How can a small helical protein grip a surface where greasy side chains sit among charged ones? Covering the former sheds water favorably, but burying the latter without partners is costly. That is the problem posed by this site on a transposase, or possibly one domain of it.

Target sequence: MKRKRFTEEQIIAVLREHEAGAKAADLARKHGVSEATLYNWKAKYGGLEVSEARRLKALEDENRKLKKLLAESMLDNAAMKELLTKKW

The starting binder has 80 residues, with two helices joined by a loop: SSELEDIERKLRKIYSRLLAKYQAKLAKVNAKIAEVAAKIIENADDESEEQEILNAEYQKLLSDQELYEANIEVAEERLQ

All structures and binding outcomes here come from computation, not measurement. Each candidate is built on the working design, the best so far, and compared with it. Residues belong to the binder unless marked as the target's.

## Positions 51 and 70

Suppose Gln51Leu and Ala70Ile are introduced into the second helix. What happens to binding? Little change is predicted.

Ile70 rests against target Arg64, Lys67 and Lys68, where alanine only grazes the surface, while residue 51 makes no lasting contact either way. Lost contacts at Tyr15 and Val74 may offset the gain.

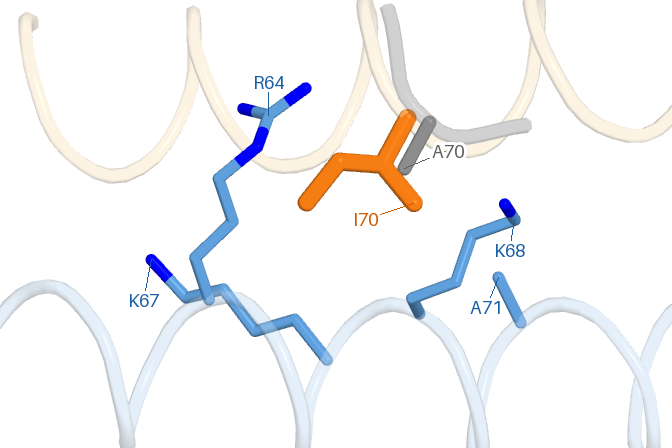
Ala70Ile near target Arg64, Lys67 and Lys68, with the old side chain gray, the new orange and target residues blue. Here and below, any dashes link polar atoms that lie close in one sampled model; a bond that most other predictions lack is treated as absent in the text.

## Positions 18, 40 and 71

Is weaker binding predicted with Leu18Gln, Ile40Leu and Asn71Ser? No, comparable binding is expected.

In the first helix, Gln18 keeps leucine's contact with target Leu75 and adds a hydrogen bond to its backbone, while residue 40 stays against target Tyr39. The smaller Ser71 retains target Leu75 but loses target Ala71, so the effects may cancel.

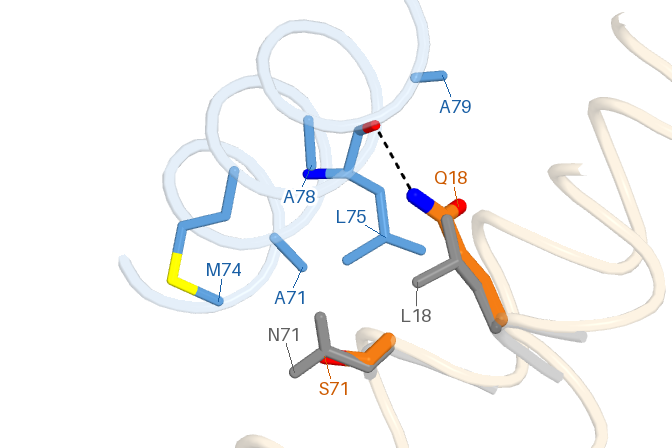
Asn71Ser and Leu18Gln near target Ala71 and Leu75.

## Positions 73 and 75

What is the expected affinity change for Glu73Ala with Ala75His? A decrease.

Ala73 gives up glutamate's salt bridge to target Lys68. His75 leans more fully on target Leu75, but Leu18 and Tyr22 lose that residue, and Tyr15 loses its hydrogen bond to target Asp76. Both lost charge pairing and crowding are plausible causes.

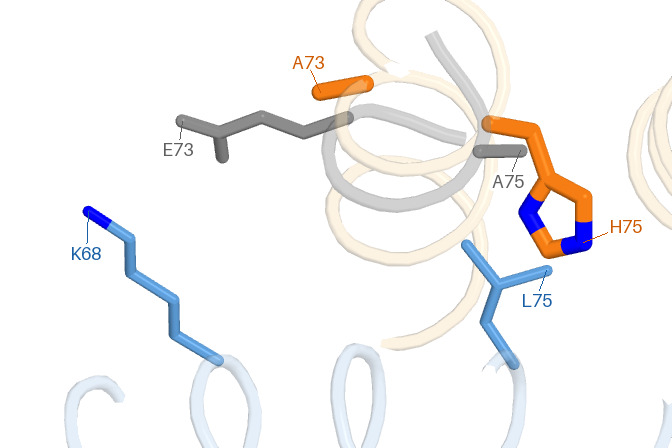
Ala75His and Glu73Ala near target Lys68 and Leu75.

## Positions 10, 41 and 78

Can a candidate with Lys10Ala, Ile41Gly and Arg78Ala out-bind the working design? No, it is predicted to fall short.

Residue 10 keeps target Trp88 but loses target Leu83. Gly41 cannot cover target Glu35 and Ala36 as isoleucine does, and Ala78 forfeits a salt bridge to target Asp76. Any of these losses could matter.

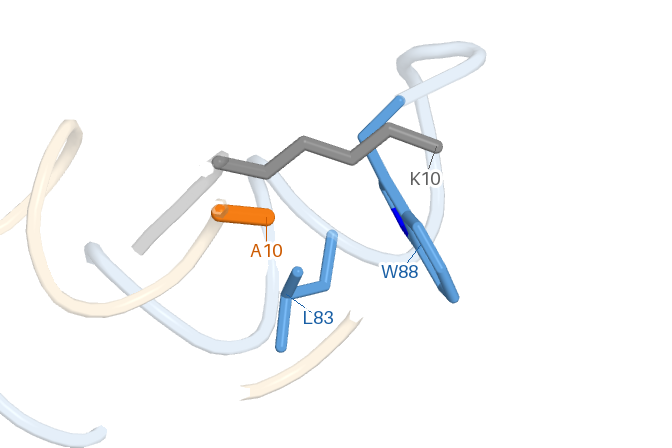
Lys10Ala near target Leu83 and Trp88.

## Positions 40, 44 and 67

Do Ile40Leu, Ala44Phe and Leu67Phe reduce the predicted affinity? No, they raise it, and this becomes the working design.

In the loop, Ala44 touches only target Tyr39, whereas Phe44 reaches target His18, Ala24, Leu38, Tyr39 and Lys42, with a backbone hydrogen bond to the last. Phe67 extends leucine's contact with target Lys67 to target Leu70 and Met74. Leu40 stays on target Tyr39. The rings probably help by covering nonpolar surface, though neither is tested alone.

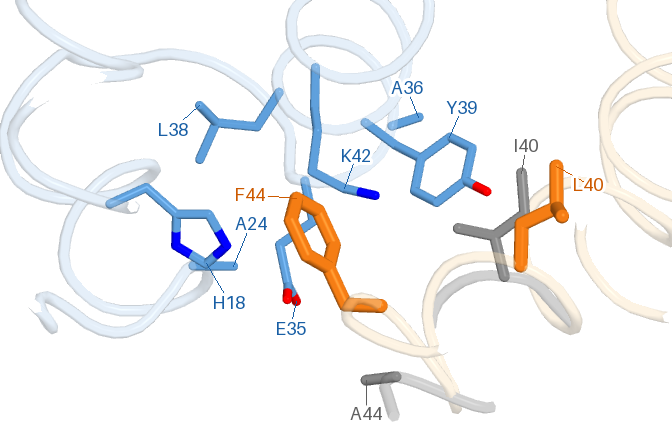
Ala44Phe and Ile40Leu near target His18, Ala24, Leu38, Tyr39 and Lys42.

## Positions 17 and 41

Would ordering Arg17Val with Ile41Thr give a better binder? No, the model suggests an equivalent one.

Val17 drops arginine's salt bridge to target Glu82, which therefore seems dispensable. Thr41, branched like isoleucine, still covers target Glu35 and Ala36.

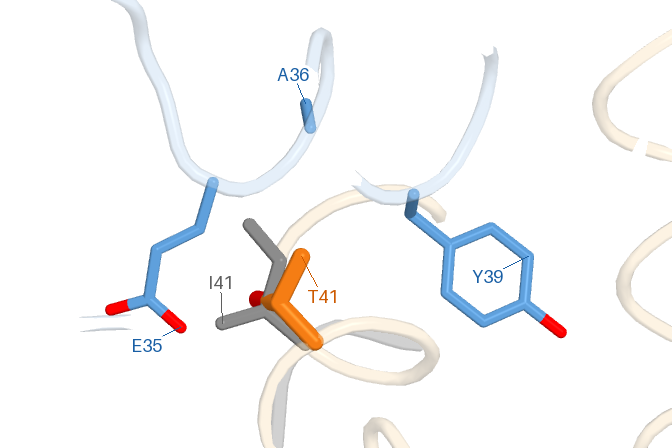
Ile41Thr near target Glu35 and Ala36.

## Positions 10, 15 and 40

Suppose Lys10Phe, Tyr15Leu and Leu40Phe enter the first helix. How does binding respond? It is predicted to weaken.

Phe10 adds contacts with target Glu82 and Lys86, and Phe40 with target Ala43. However, Leu15 loses tyrosine's hold on target Leu75, Asp76 and Ala79, and Ile14 leaves target Leu83 and Trp88. These losses may outweigh the added bulk.

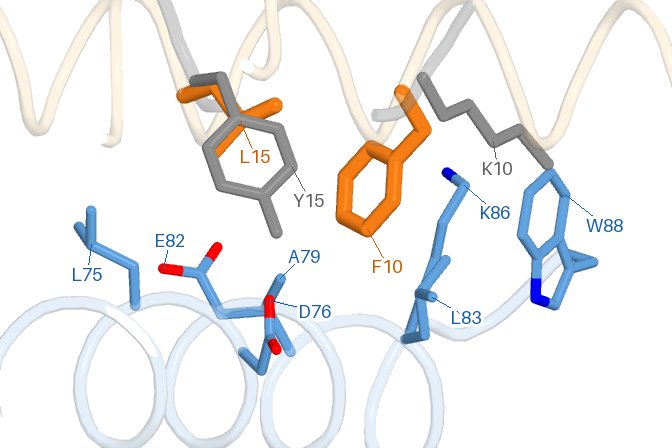
Lys10Phe and Tyr15Leu near target Leu75, Asp76, Ala79, Leu83 and Trp88.

## Positions 55 and 59

Is poorer binding expected from Asn55Thr with Gln59Leu? No, better binding is predicted, and both are carried forward.

In the second helix, Thr55 adds a hydrogen bond to target Tyr39, which asparagine merely touches. Leu59 trades glutamine's hydrogen bond to target Asn40 for contact with target Ala43 and Lys44, while Tyr58 now bonds to that asparagine. The patch seems to gain nonpolar cover without losing its polar partner.

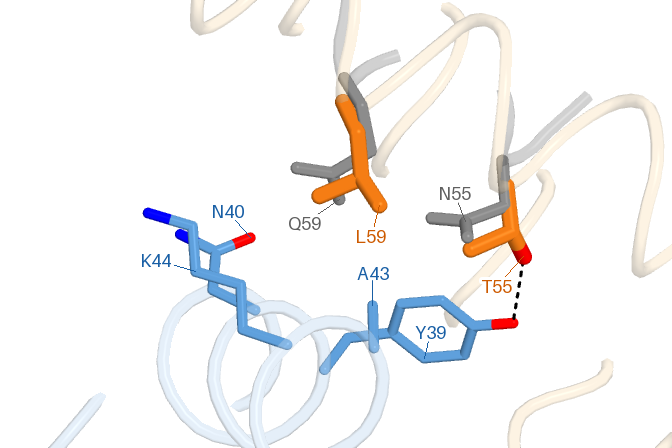
Gln59Leu and Asn55Thr near target Tyr39, Asn40, Ala43 and Lys44.

## Positions 10 and 15

What affinity change is expected from Lys10Arg with Tyr15Phe? None to speak of.

Arg10 lies against target Leu83 and Trp88 as lysine does. Phe15 loses the hydrogen bond to target Asp76 but keeps target Leu75 and Ala79, suggesting that the ring matters more than the hydroxyl.

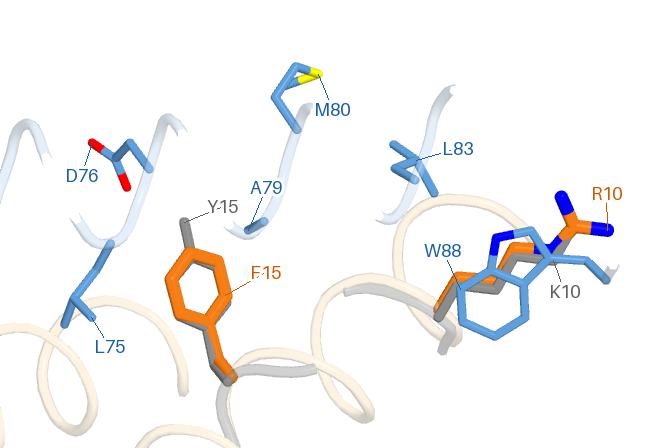
Tyr15Phe and Lys10Arg near target Leu75, Asp76, Ala79, Leu83 and Trp88.

## Positions 18 and 37

Can Leu18Gln with Ala37Glu out-bind the working design? Yes, by prediction, and both replacements stay.

Gln18 again adds a hydrogen bond to the backbone of target Leu75, and Glu37 reaches target Ala36, where alanine has no lasting contact. Since Gln18 also appears in an earlier tie, its benefit may depend on context, or Glu37 may be responsible.

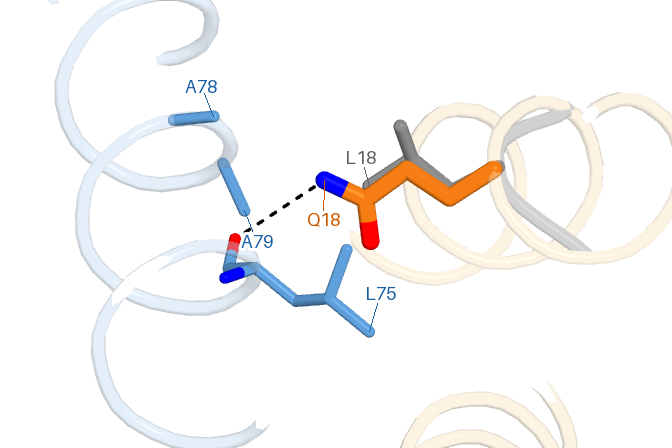
Leu18Gln near target Leu75, Ala78 and Ala79.

## Positions 66 and 78

Do Glu66Trp and Arg78Ala lower the computed affinity? Yes, they lower it.

Trp66 still lies against target Arg64 and Lys67 but cannot form glutamate's salt bridges. Ala78 loses the bridge to target Asp76, and Tyr15 loses target Asp76 and Ala79. Both candidates containing Ala78 fare worse, though neither isolates it.

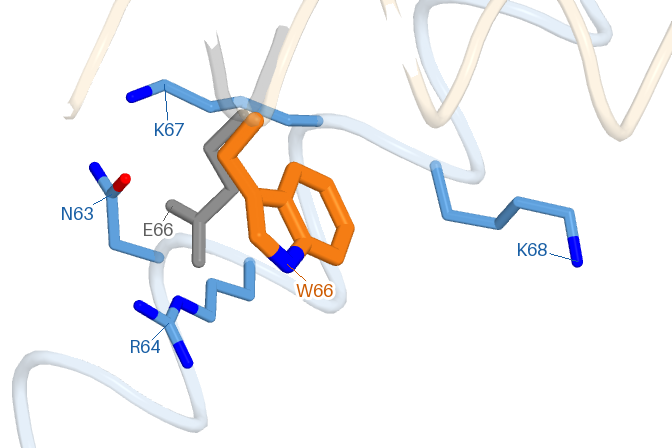
Glu66Trp near target Arg64 and Lys67.

## Positions 22 and 66

Would ordering Tyr22Ile with Glu66Gln provide a better binder? No, an equivalent one is predicted.

Ile22 settles against target Leu75, which tyrosine only brushes. Gln66 loses the salt bridges to target Arg64 and Lys67 but touches both and hydrogen-bonds to the lysine, so a neutral polar side chain may suffice.

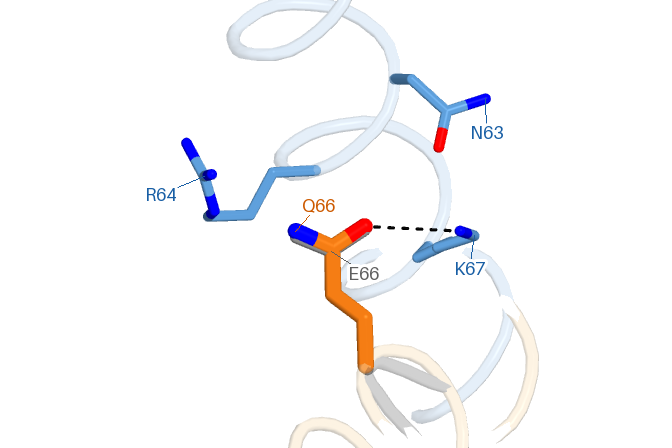
Glu66Gln near target Arg64 and Lys67.

## Positions 14 and 44

Suppose Ile14Arg and Phe44Met are introduced. What becomes of binding? It is expected to weaken.

Met44 preserves phenylalanine's partners. Arg14 gains a salt bridge to target Glu82 but abandons target Leu83 and Trp88, and neighboring Leu11 and Tyr15 lose contacts too. Charge in this greasy patch is the likelier cause, although methionine may also fit less snugly.

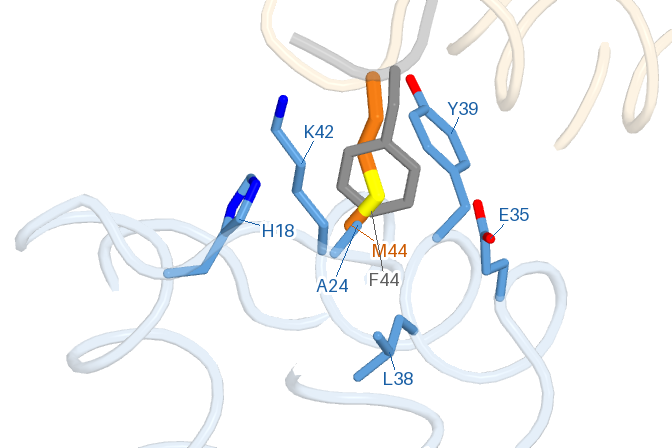
Phe44Met near target His18, Ala24, Leu38, Tyr39 and Lys42.

## Positions 66 and 67

Is weaker binding expected with Glu66Tyr and Phe67Asp? Yes, that is the prediction.

Tyr66 exchanges its predecessor's salt bridges for a hydrogen bond to the backbone of target Arg64. Asp67 pairs with target Lys67 but leaves target Leu70 and Met74, and the new charge pair apparently cannot make up for these losses.

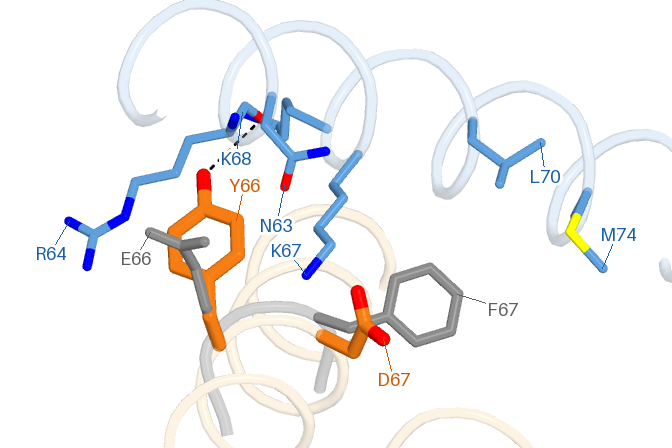
Glu66Tyr and Phe67Asp near target Arg64, Lys67, Leu70 and Met74.

## Positions 18, 41 and 67

What is the expected affinity change with Gln18Leu, Ile41Gly and Phe67Leu? A decrease.

Leu18 lacks the hydrogen bond to the backbone of target Leu75, Gly41 uncovers target Glu35 and Ala36, and Leu67 no longer reaches target Leu70 or Met74. Each could contribute, and glycine may also loosen the helix.

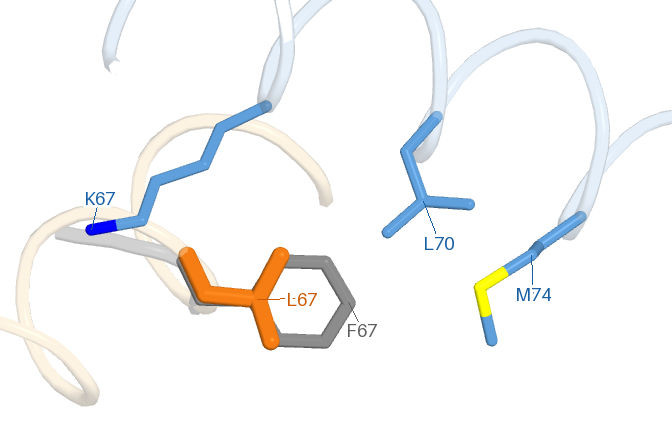
Phe67Leu near target Lys67, Leu70 and Met74.

## Positions 15 and 58

Can Tyr15Phe with Tyr58Ile out-bind the working design? No, it is predicted to fall far short.

Phe15 again loses only its bond to target Asp76. Ile58 scarcely reaches target Asn40, where tyrosine rests, and Gln51 and Thr55 lose contacts with target Tyr39. Because Phe15 is tolerated in an earlier candidate, suspicion falls on Ile58, though the contacts do not fully explain so large a drop.

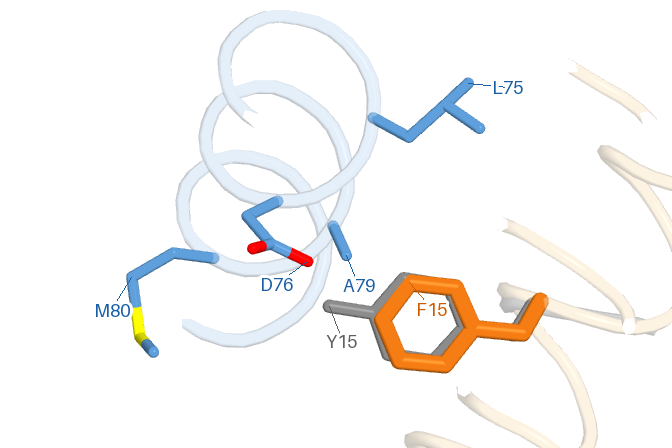
Tyr15Phe near target Leu75, Asp76 and Ala79.

## What the target asks for

The best design carries Leu18Gln, Ala37Glu, Ile40Leu, Ala44Phe, Asn55Thr, Gln59Leu and Leu67Phe. It is predicted to bind far better than the start, with a confidently modelled interface.

Final sequence: SSELEDIERKLRKIYSRQLAKYQAKLAKVNAKIAEVEAKLIENFDDESEEQEILTAEYLKLLSDQEFYEANIEVAEERLQ

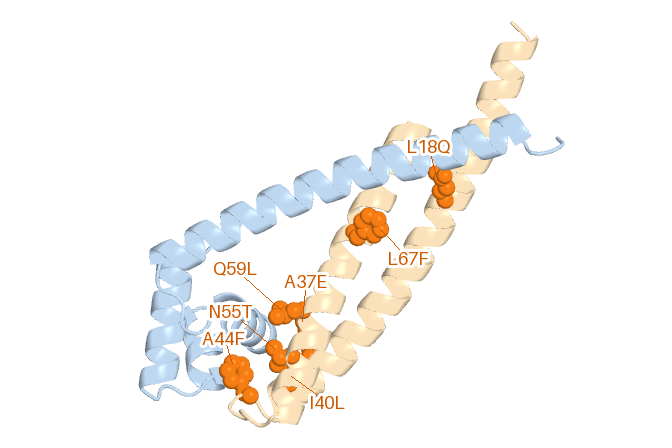
The final complex, with the target pale blue, the binder pale orange and side chains that differ from the start as orange spheres.

Although every replacement is tested in combination, the predictions favor covering three regions. Around target Tyr39, they favor a large nonpolar residue at 44, a branched one at 41, and Thr55, Tyr58 and Leu59. Beside target Lys67, Leu70 and Met74, they favor Phe67, with glutamate or glutamine at 66. From target Leu75 to Trp88, they favor nonpolar Ile14, an aromatic ring at 15, lysine or arginine at 10 and perhaps glutamine at 18.

They also favor keeping Glu73 and Arg78 opposite target Lys68 and Asp76, while Arg17 appears optional. They argue against glycine at 41, bulky rings at 66, shrinking Tyr58, and trading nonpolar contact for charge at 14 or 67.